Biochemist: The target is a site-specific integrase from Vibrio, and the binder is an antibody Fv with a heavy chain (HC) and a light chain (LC), each numbered sequentially from its first residue.
Target sequence: MTLLRQQLIDEMAVRRFSPKTHASYLRWVKELSTTYDLSPDLLTDQQISVYLRTLTTERSLSSSTCAQALNAILFFYRAVLNREF
Starting binder, our first current lead: VH: QVQLQQSGTELMRPGASVKISCKAFGYNFTFKAMNWMKQRPGQGLDWIGYILTLGGVSTNNRKFKGKATLTVDRSSSTAYMELSSLTSEDSAVYYCARIDADINAFAYWGQGTLVTVSA VL: DIVLTQSPTYLAVSLGQRATISCRASESVTRGDSDQLHWYQQKPGQPPKLLIYRASNLASGIPARFSGSGSRTDFTLTINPVETDDVATYYCQQYVDGQSTFGSGTKLEIK

Co-folded model of the target and the binder:
């Protein structure tokens, strides 16, 4: 966890996200990265989509939890990496 | 310590299929990728692909589409690779390997499995 | 796919001298502020062993006489001084766009 983690923290701080949102977003981005054993900037759109799909199909997470994961990941790619998917 | 233990040498005939295993130790759990590489005698390394331990979703190098099928058994922390329609070109040492996410490089390798396909 | 071209294919170096191995990528392997080019050592009958990650970082347990340099498409592994334990084949590797490739390898021998 590296420059990208700090950049994510900085982008959330600028937007005055709550401490609870900080912890949640950091956790989701870390879990995405550890799923592939790659830093998240190296993941393709397909890999991100597969991860998001597994949250419902394999982990049976609630819709609100999956929405939290989606929001965290979308924020990271848009705000830190300037990337849409 | 992370350790990957592969199944033993396979002596095969053309046209057969073979399934080799890679059991993970010292590393906890599902939600990880397992990568596979091929190395023909005296030659370099070809990346075959990876499989996610959760859901069994895999991605292969186009060179191995239809040749290699990757699966996992999450309860035993074991990844498998099946090679189909074997030819002499499939004679190689096959490695499983895992990336260390902090460094983005293959830090953990199995000992290798020799597959020999005799014509 | 990103092709990694290593040179030379074979390298003979006197004990105590410097060995220099080159790896050129067909496309940049820089992502963000990091060069995603890695170096491995492989001895006969063994799996590859990580030496250098992200162009210039020494892997755990690897002697300081190994070093890496370069950026974007051009990379160098340097062994200085060369010792008898360094007789091996060396590979560069990348994994940037969901597909990994290895260089063709450089075999180092002591002359």
């Amino acid at each position: 966890m590296t420059l990208l983690r700090q950049q994510l923290i900085d982008e959330m701080a600028v937007r005055r996200f709550s401490p609870k949102t900080h912890a949640s977003y950091l956790r989701w981005v870390k879990e995405l990265s550890t799923t592939y054993d790659l830093s998240p900037d190296l993941l393709t759109d397909q890999q991100i989509s597969v991860y998001l799909r597994t949250l419902t199909t394999e982990r049976s997470l609630s819709s609100s939890t999956c929405a939290q994961a989606l929001n965290a990941i979308l924020f990271f790619y848009r705000a830190v990496l300037n990337r849409e998917f | 310590q992370v350790q990957l233990q592969q199944s033993g040498t396979e002596l095969m005939r053309p046209g057969a299929s073979v399934k080799i295993s890679c059991k993970a130790f010292g590393y906890n759990f599902t939600f990880k990728a397992m990568n596979w590489m091929k190395q023909r005698p005296g030659q370099g390394l070809d990346w075959i692909g990876y499989i996610l331990t959760l859901g069994g979703v895999s991605t292969n190098n186009r060179k191995f589409k239809g040749k290699a099928t990757l699966t996992v058994d999450r309860s035993s922390s074991t990844a498998y690779m099946e090679l189909s329609s074997l030819t002499s070109e499939d004679s190689a040492v096959y490695y499983c390997a895992r990336i260390d996410a902090d460094i983005n490089a293959f830090a953990y390798w199995g000992q290798g499995t020799l597959v020999t396909v005799s014509a | 796919d990103i092709v990694l071209t290593q040179s030379p294919t074979y390298l003979a170096v006197s004990l105590g001298q410097r060995a220099t191995i080159s790896c050129r990528a067909s496309e940049s392997v820089t992502r963000g502020d990091s060069d995603q080019l890695h170096w491995y050592q492989q001895k006969p009958g063994q799996p590859p062993k990580l030496l250098i990650y992200r162009a210039s970082n020494l892997a755990s347990g690897i002697p300081a006489r190994f070093s890496g340099s370069g950026s974007r498409t051009d990379f160098t592994l340097t062994i200085n001084p060369v010792e008898t334990d360094d007789v091996a084949t060396y590979y560069c590797q990348q994994y940037v766009d969901g597909q990994s490739t290895f260089g063709s390898g450089t075999k180092l021998e002591i002359k």
Nothing here is measured: the structures are computed, and every verdict on binding is a calculation too, drawn from how a structure prediction model scored the interface.

Biochemist: Start in CDR-H3 with the substitution HC N104A. Rate it: does it help, hurt, or do nothing?

Structural biologist: It hurts, by prediction. In the current lead, HC Asn104 hydrogen-bonds to both the side chain and the backbone of the target's Ser39 and rests against the target's Leu42. Alanine's small, nonpolar side chain can't make those hydrogen bonds, which probably explains the loss. The model doesn't settle on a reliable placement for the mutant, so its new contacts can't be read. Asn104 stays.

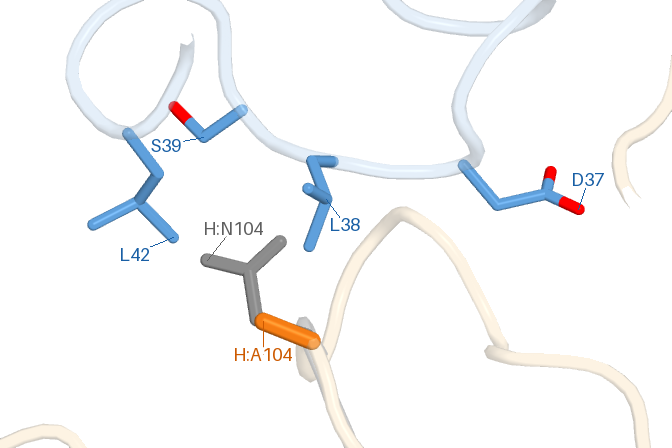
HC N104A in close-up, with the old side chain in gray, the new one in orange and the target's Asp37, Leu38, Ser39 and Leu42 in blue. Throughout, dashed lines are the polar contacts of just the one model drawn; the text goes by what most predictions agree on, which may be fewer bonds.

Biochemist: Next, a triple mutant: HC L52M + HC G55K in CDR-H2, with LC D97Y in CDR-L3. Would you classify it as affinity-enhancing, affinity-reducing, or neutral?

Structural biologist: Affinity-reducing, and the predicted drop is large. HC Leu52 sits against the target's Thr35 and Tyr36, while HC Gly55 only grazes Glu58 and LC Asp97 only grazes Thr44. The mutant has no trustworthy modelled pose, so its contacts can't explain the drop. With three substitutions made together, none can be singled out for blame. The current lead is unchanged.

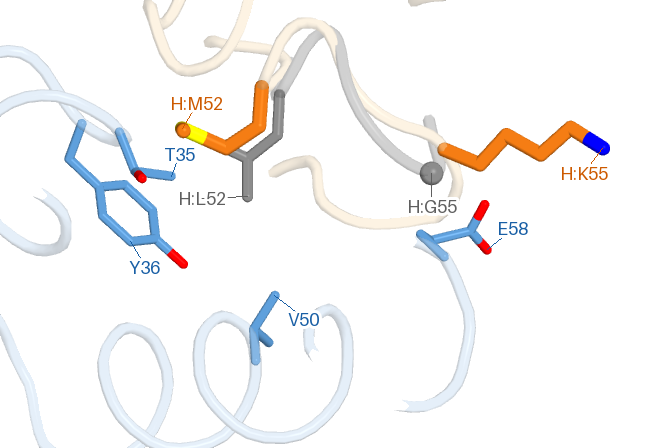
HC L52M and HC G55K, laid onto the earlier design's pose, near the target's Thr35, Tyr36, Val50 and Glu58.

Biochemist: Back to CDR-H3, for HC I99Y. Does it undermine what the current lead already does well?

Structural biologist: No, it is predicted to keep pace. HC Ile99 lies against the target's Asp37 and Leu38, and tyrosine covers the same two residues. HC Ala101 also picks up contact with Leu38. Tyrosine's ring is probably nonpolar enough to stand in for isoleucine here. A tie doesn't displace the lead, so Ile99 remains.

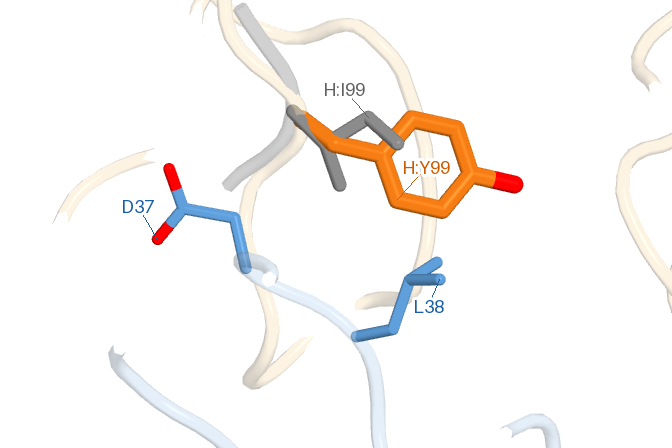
HC I99Y beside the target's Asp37 and Leu38.

Biochemist: In CDR-H1, HC K32R trades one positively charged side chain for another. Does it reduce affinity?

Structural biologist: No, affinity is predicted to increase. HC Lys32 forms a salt bridge with the target's Asp37 and touches Thr34. Arginine keeps both, though it no longer packs against Asp37. The contact list is hardly richer, so it doesn't account for the gain; arginine's larger charged group may simply suit this acidic spot better. K32R is carried forward.

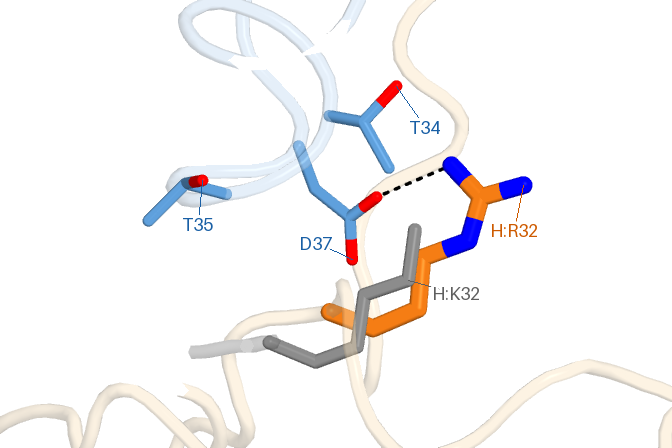
HC K32R beside the target's Thr34, Thr35 and Asp37.

Biochemist: I need a binder at least as good as the current lead. Does HC I99K, at the CDR-H3 position we just tried as tyrosine, clear that bar?

Structural biologist: No, it is predicted to fall far short. HC Ile99 packs on the target's Asp37 and Leu38, and the lysine mutant has no dependable pose to compare. Lysine could in principle attract Asp37, but its charge is a poor match for Leu38, which may be what costs it. Ile99 stays.

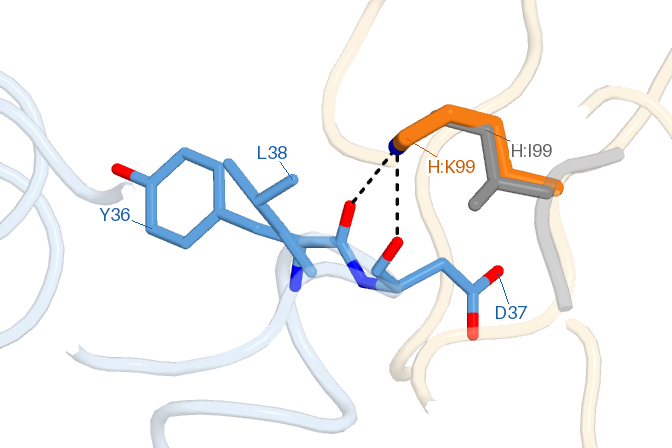
HC I99K beside the target's Tyr36, Asp37 and Leu38.

Biochemist: HC A33V adds bulk in CDR-H1, right after Arg32. Is it an improvement over the current lead?

Structural biologist: Yes, a predicted improvement, though the contacts don't make it obvious. HC Val33 keeps alanine's backbone-to-backbone hydrogen bond with the target's Thr35 and its packing on Tyr36. Elsewhere, the modelled interface loses HC Arg32's salt bridge with Asp37 and HC Leu52's contacts with Thr35 and Tyr36. Valine's extra nonpolar surface against Tyr36 may compensate. A33V joins the lead.

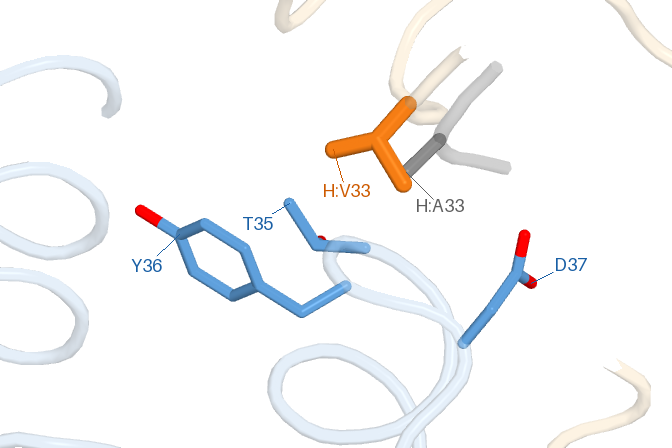
HC A33V beside the target's Thr35, Tyr36 and Asp37.

Biochemist: Now HC Y50K, in CDR-H2. Helps, hurts, or neutral?

Structural biologist: It hurts, and badly, according to the prediction. HC Tyr50 packs on the target's Tyr36 and hydrogen-bonds to Gln47. The lysine mutant has no pose firm enough to interpret. Lysine has no aromatic ring to lay against Tyr36, and that is a likely reason for the loss. Tyr50 is kept.

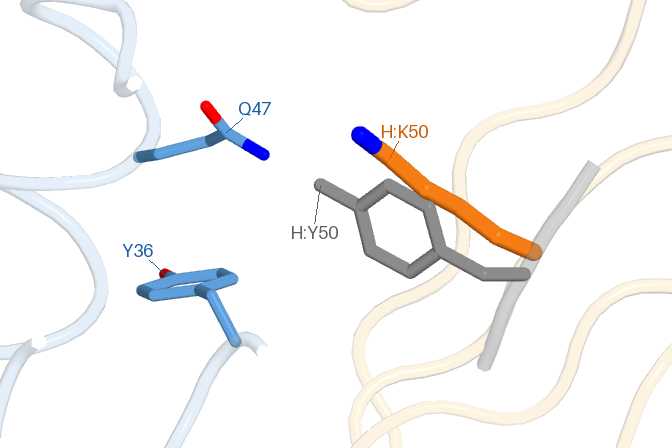
HC Y50K beside the target's Tyr36 and Gln47.

Biochemist: Return to HC position 33, now valine, and try V33L. Enhancing, reducing, or neutral?

Structural biologist: Strongly affinity-reducing, the model predicts. HC Leu33 still touches the target's Tyr36, but the backbone hydrogen bond with Thr35 disappears, as does HC Asn104's bond to the Ser39 side chain. HC Leu52 regains Thr35, apparently too little to compensate. Leucine is as greasy as valine but branches farther from the backbone, so shape may be the problem. Val33 stays.

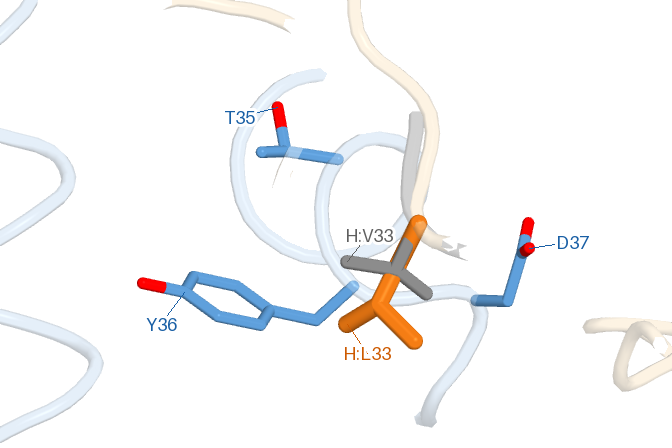
HC V33L beside the target's Thr35, Tyr36 and Asp37.

Biochemist: Over to the light chain. LC G32Y puts a large aromatic side chain in CDR-L1. Does it undermine what the current lead does well?

Structural biologist: No, it is predicted to build on it. LC Gly32 has no steady contact with the target. Tyrosine reaches Leu3, Leu4, Asp41 and Leu81, and both packs on and hydrogen-bonds to Gln7. A ring with a polar hydroxyl plausibly suits this mix of greasy and polar neighbors. G32Y is carried forward.

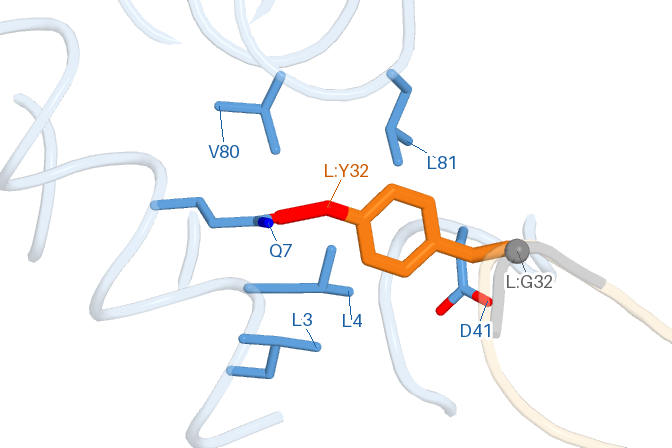
LC G32Y beside the target's Leu3, Leu4, Gln7, Asp41, Val80 and Leu81.

Biochemist: Another triple: HC N28T + HC F29L in CDR-H1, with HC D100G in CDR-H3. Does this mutant reduce affinity?

Structural biologist: No, affinity is predicted to rise. None of the three new side chains holds a steady contact with the target; before, only HC Asp100 came near, grazing Asp37. Around them, HC Arg32 gains a salt bridge with Glu31 and packing on Thr35, and HC Val33 packs on Asp37. In exchange, Val33's backbone bond to Thr35 goes, along with HC Leu54's contact with Glu58 and HC Ala101's with Asp37. Removing a negative charge near Asp37 may help, but the three substitutions can't be separated. All three join the lead.

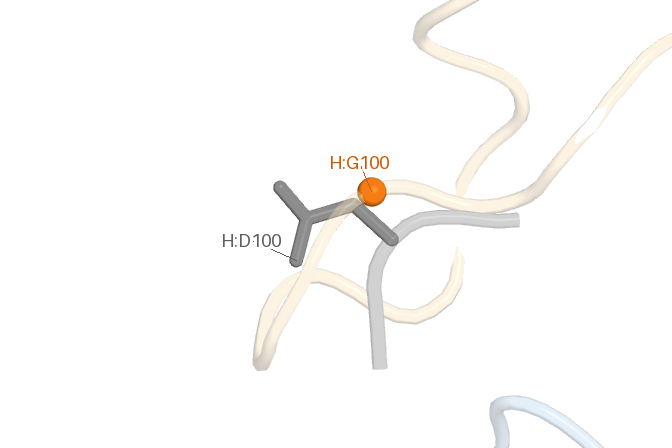
HC D100G, with no target residue close enough to be drawn.

Biochemist: HC V33I makes that CDR-H1 side chain slightly larger. I need something at least as good as the current lead: does it clear the bar?

Structural biologist: Yes, it is predicted to match it. HC Ile33 packs on the target's Tyr36 and Asp37 just as valine does. The backbone of HC Ile99 gains a hydrogen bond to Asp37 and HC Leu54 regains Glu58, while HC Arg32 and Leu54 both let go of Thr35. Isoleucine branches next to the backbone, like valine, which may be why it is tolerated. The lead keeps Val33.

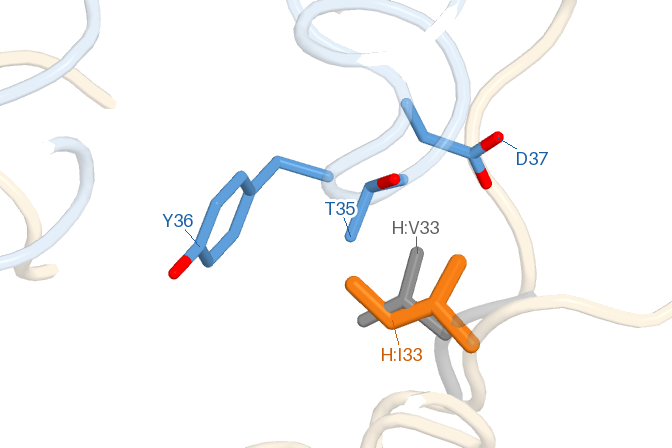
HC V33I beside the target's Thr35, Tyr36 and Asp37.

Biochemist: LC Y32H swaps the new CDR-L1 tyrosine for a smaller aromatic. Is it an improvement over the current lead?

Structural biologist: It's on par, by prediction. LC His32 still packs on the target's Leu4, Asp41 and Leu81 and hydrogen-bonds to Gln7, giving up only Leu3. HC Arg32 gains a hydrogen bond to Thr35. Both side chains pair a ring with a polar group, which probably explains the tie. Tyr32 remains in the lead.

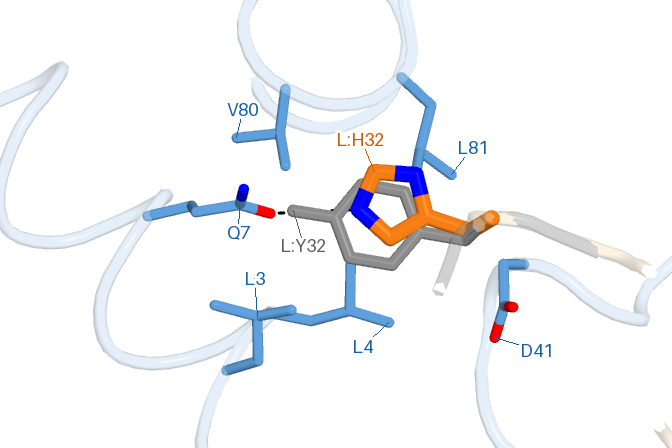
LC Y32H beside the target's Leu3, Leu4, Gln7, Asp41, Val80 and Leu81.

Biochemist: In CDR-H2, rate HC L52H: helps, hurts, or neutral?

Structural biologist: It hurts, with a large predicted loss. HC His52 touches the same target residues as leucine did, Thr35 and Tyr36, so contact alone isn't enough. Nearby, HC Val33 loses Asp37, and HC Leu54 trades Thr35 and Tyr51 for Glu58. Histidine is more polar than leucine, probably a poor fit against Tyr36. Leu52 stays.

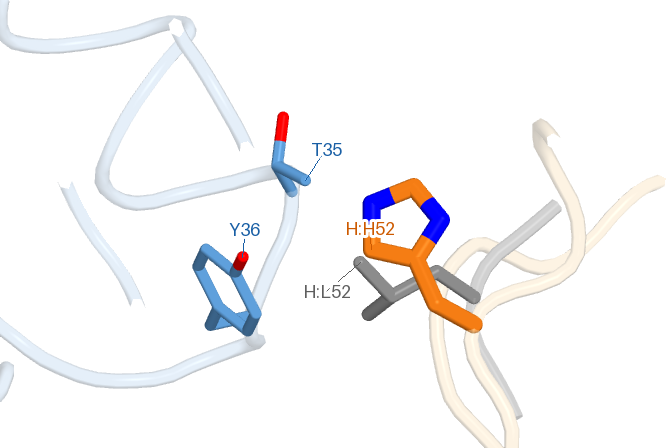
HC L52H beside the target's Thr35 and Tyr36.

Biochemist: HC Y50N revisits the CDR-H2 tyrosine with a short polar side chain. How would you classify it?

Structural biologist: Affinity-reducing, as predicted. HC Asn50 keeps neither the packing on the target's Tyr36 nor the hydrogen bond to Gln47. HC Val33 and Leu54 shift just as they do with L52H. Asparagine is smaller and has no ring, so it likely can't fill tyrosine's place. Tyr50 holds.

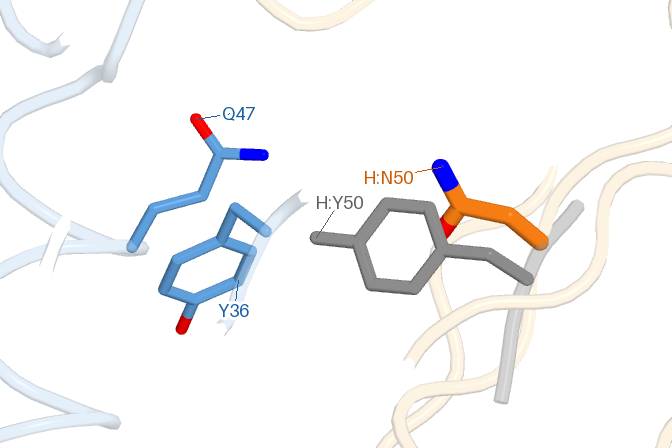
HC Y50N beside the target's Tyr36 and Gln47.

Biochemist: And HC R32H, in CDR-H1? Does it undermine what the current lead does well?

Structural biologist: Yes, the prediction is that it does. HC Arg32 has a salt bridge with the target's Glu31 and packs on Thr34 and Thr35. Histidine instead hydrogen-bonds to Thr34's backbone and to Asp37, while HC Leu54 loses Thr35 and Tyr51. Histidine is usually less positively charged than arginine, a probable handicap beside acidic residues. Arg32 is retained.

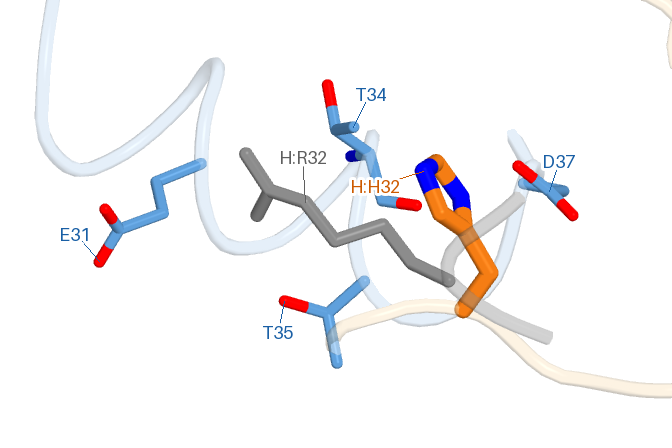
HC R32H beside the target's Glu31, Thr34, Thr35 and Asp37.

Biochemist: Consider HC L52H + HC N104D + LC D97Y together. Does this mutant reduce affinity?

Structural biologist: Yes, affinity is predicted to fall sharply. HC Asp104 keeps the target's Leu38, Leu42 and the Ser39 backbone but loses the Ser39 side chain. LC Tyr97 gains a backbone-to-backbone hydrogen bond with Leu42. HC His52 again touches Thr35 and Tyr36, with the same losses at HC Val33 and Leu54. L52H alone is already predicted to be very costly, so it may account for much of this; the other two can't be judged separately. The lead is unchanged.

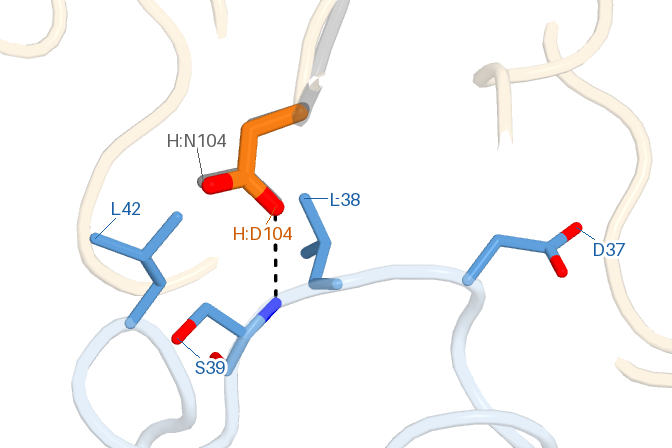
HC N104D beside the target's Asp37, Leu38, Ser39 and Leu42.

Biochemist: Take HC R98Y + HC D102V in CDR-H3, plus LC R31N in CDR-L1. Is this mutant at least as good as the current lead?

Structural biologist: No, it is predicted to fall far short. HC Arg98 packs on and forms a salt bridge with the target's Asp37, LC Arg31 packs on Leu42, and HC Asp102 just grazes Met1. The mutant's modelled pose is too uncertain to read. Losing the positive charge facing Asp37 is a plausible cause, but the substitutions came together. None is adopted.

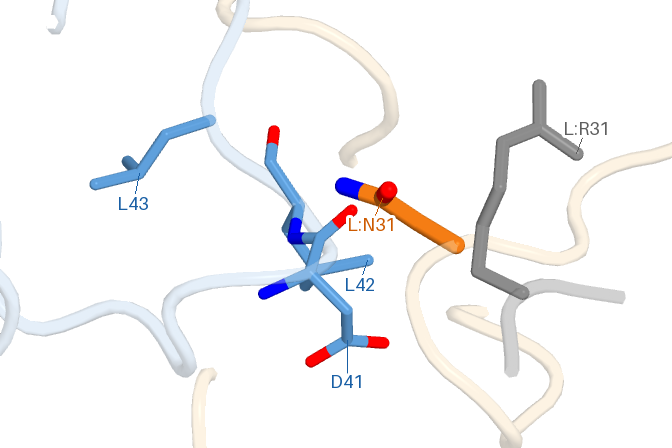
LC R31N, laid onto the earlier design's pose, near the target's Asp41, Leu42 and Leu43.

Biochemist: So which design finishes as the overall best?

Structural biologist: The lead carrying HC N28T, F29L, K32R, A33V and D100G, plus LC G32Y. It is predicted to bind far better than the start, with a confidently modelled interface; whether it truly binds is unknown.
Final binder: VH: QVQLQQSGTELMRPGASVKISCKAFGYTLTFRVMNWMKQRPGQGLDWIGYILTLGGVSTNNRKFKGKATLTVDRSSSTAYMELSSLTSEDSAVYYCARIGADINAFAYWGQGTLVTVSA VL: DIVLTQSPTYLAVSLGQRATISCRASESVTRYDSDQLHWYQQKPGQPPKLLIYRASNLASGIPARFSGSGSRTDFTLTINPVETDDVATYYCQQYVDGQSTFGSGTKLEIK

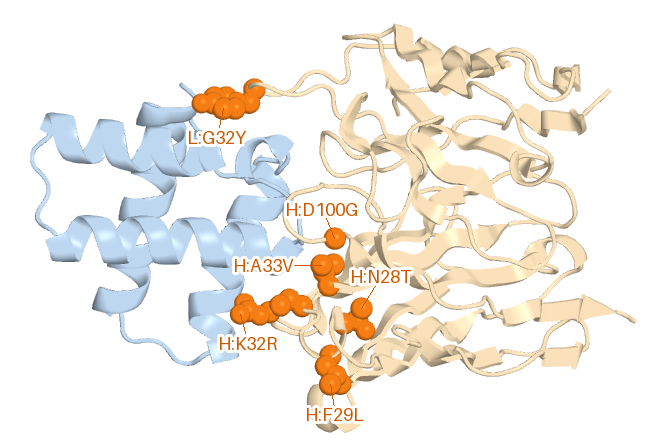
The whole final complex, with the target in pale blue, the binder in pale orange and the side chains that differ from the start as orange spheres.

Biochemist: What, then, does this target want from a binder?

Structural biologist: The predictions favor a positive charge at HC 32, facing the target's Glu31 and Asp37, with arginine ahead of lysine and histidine behind arginine. At HC 33 they favor valine or isoleucine; alanine is weaker and leucine much worse.

Against the target's Tyr36, they favor tyrosine at HC 50, not lysine or asparagine, and leucine at HC 52, not histidine. HC 99 wants a side chain that can cover Leu38: isoleucine or tyrosine, but not lysine. HC 104 wants asparagine for Ser39; alanine loses out, and aspartate was only seen alongside a harmful change.

On the light chain, an aromatic with a polar group at position 32, tyrosine or histidine, reaches Gln7 and the leucines around it. Keeping HC Arg98 opposite Asp37 and LC Arg31 on Leu42 looks prudent, though neither was tested alone. The benefit of N28T, F29L and D100G belongs to the trio. Above all, avoid polar or charged replacements where the binder packs on Tyr36 or Leu38.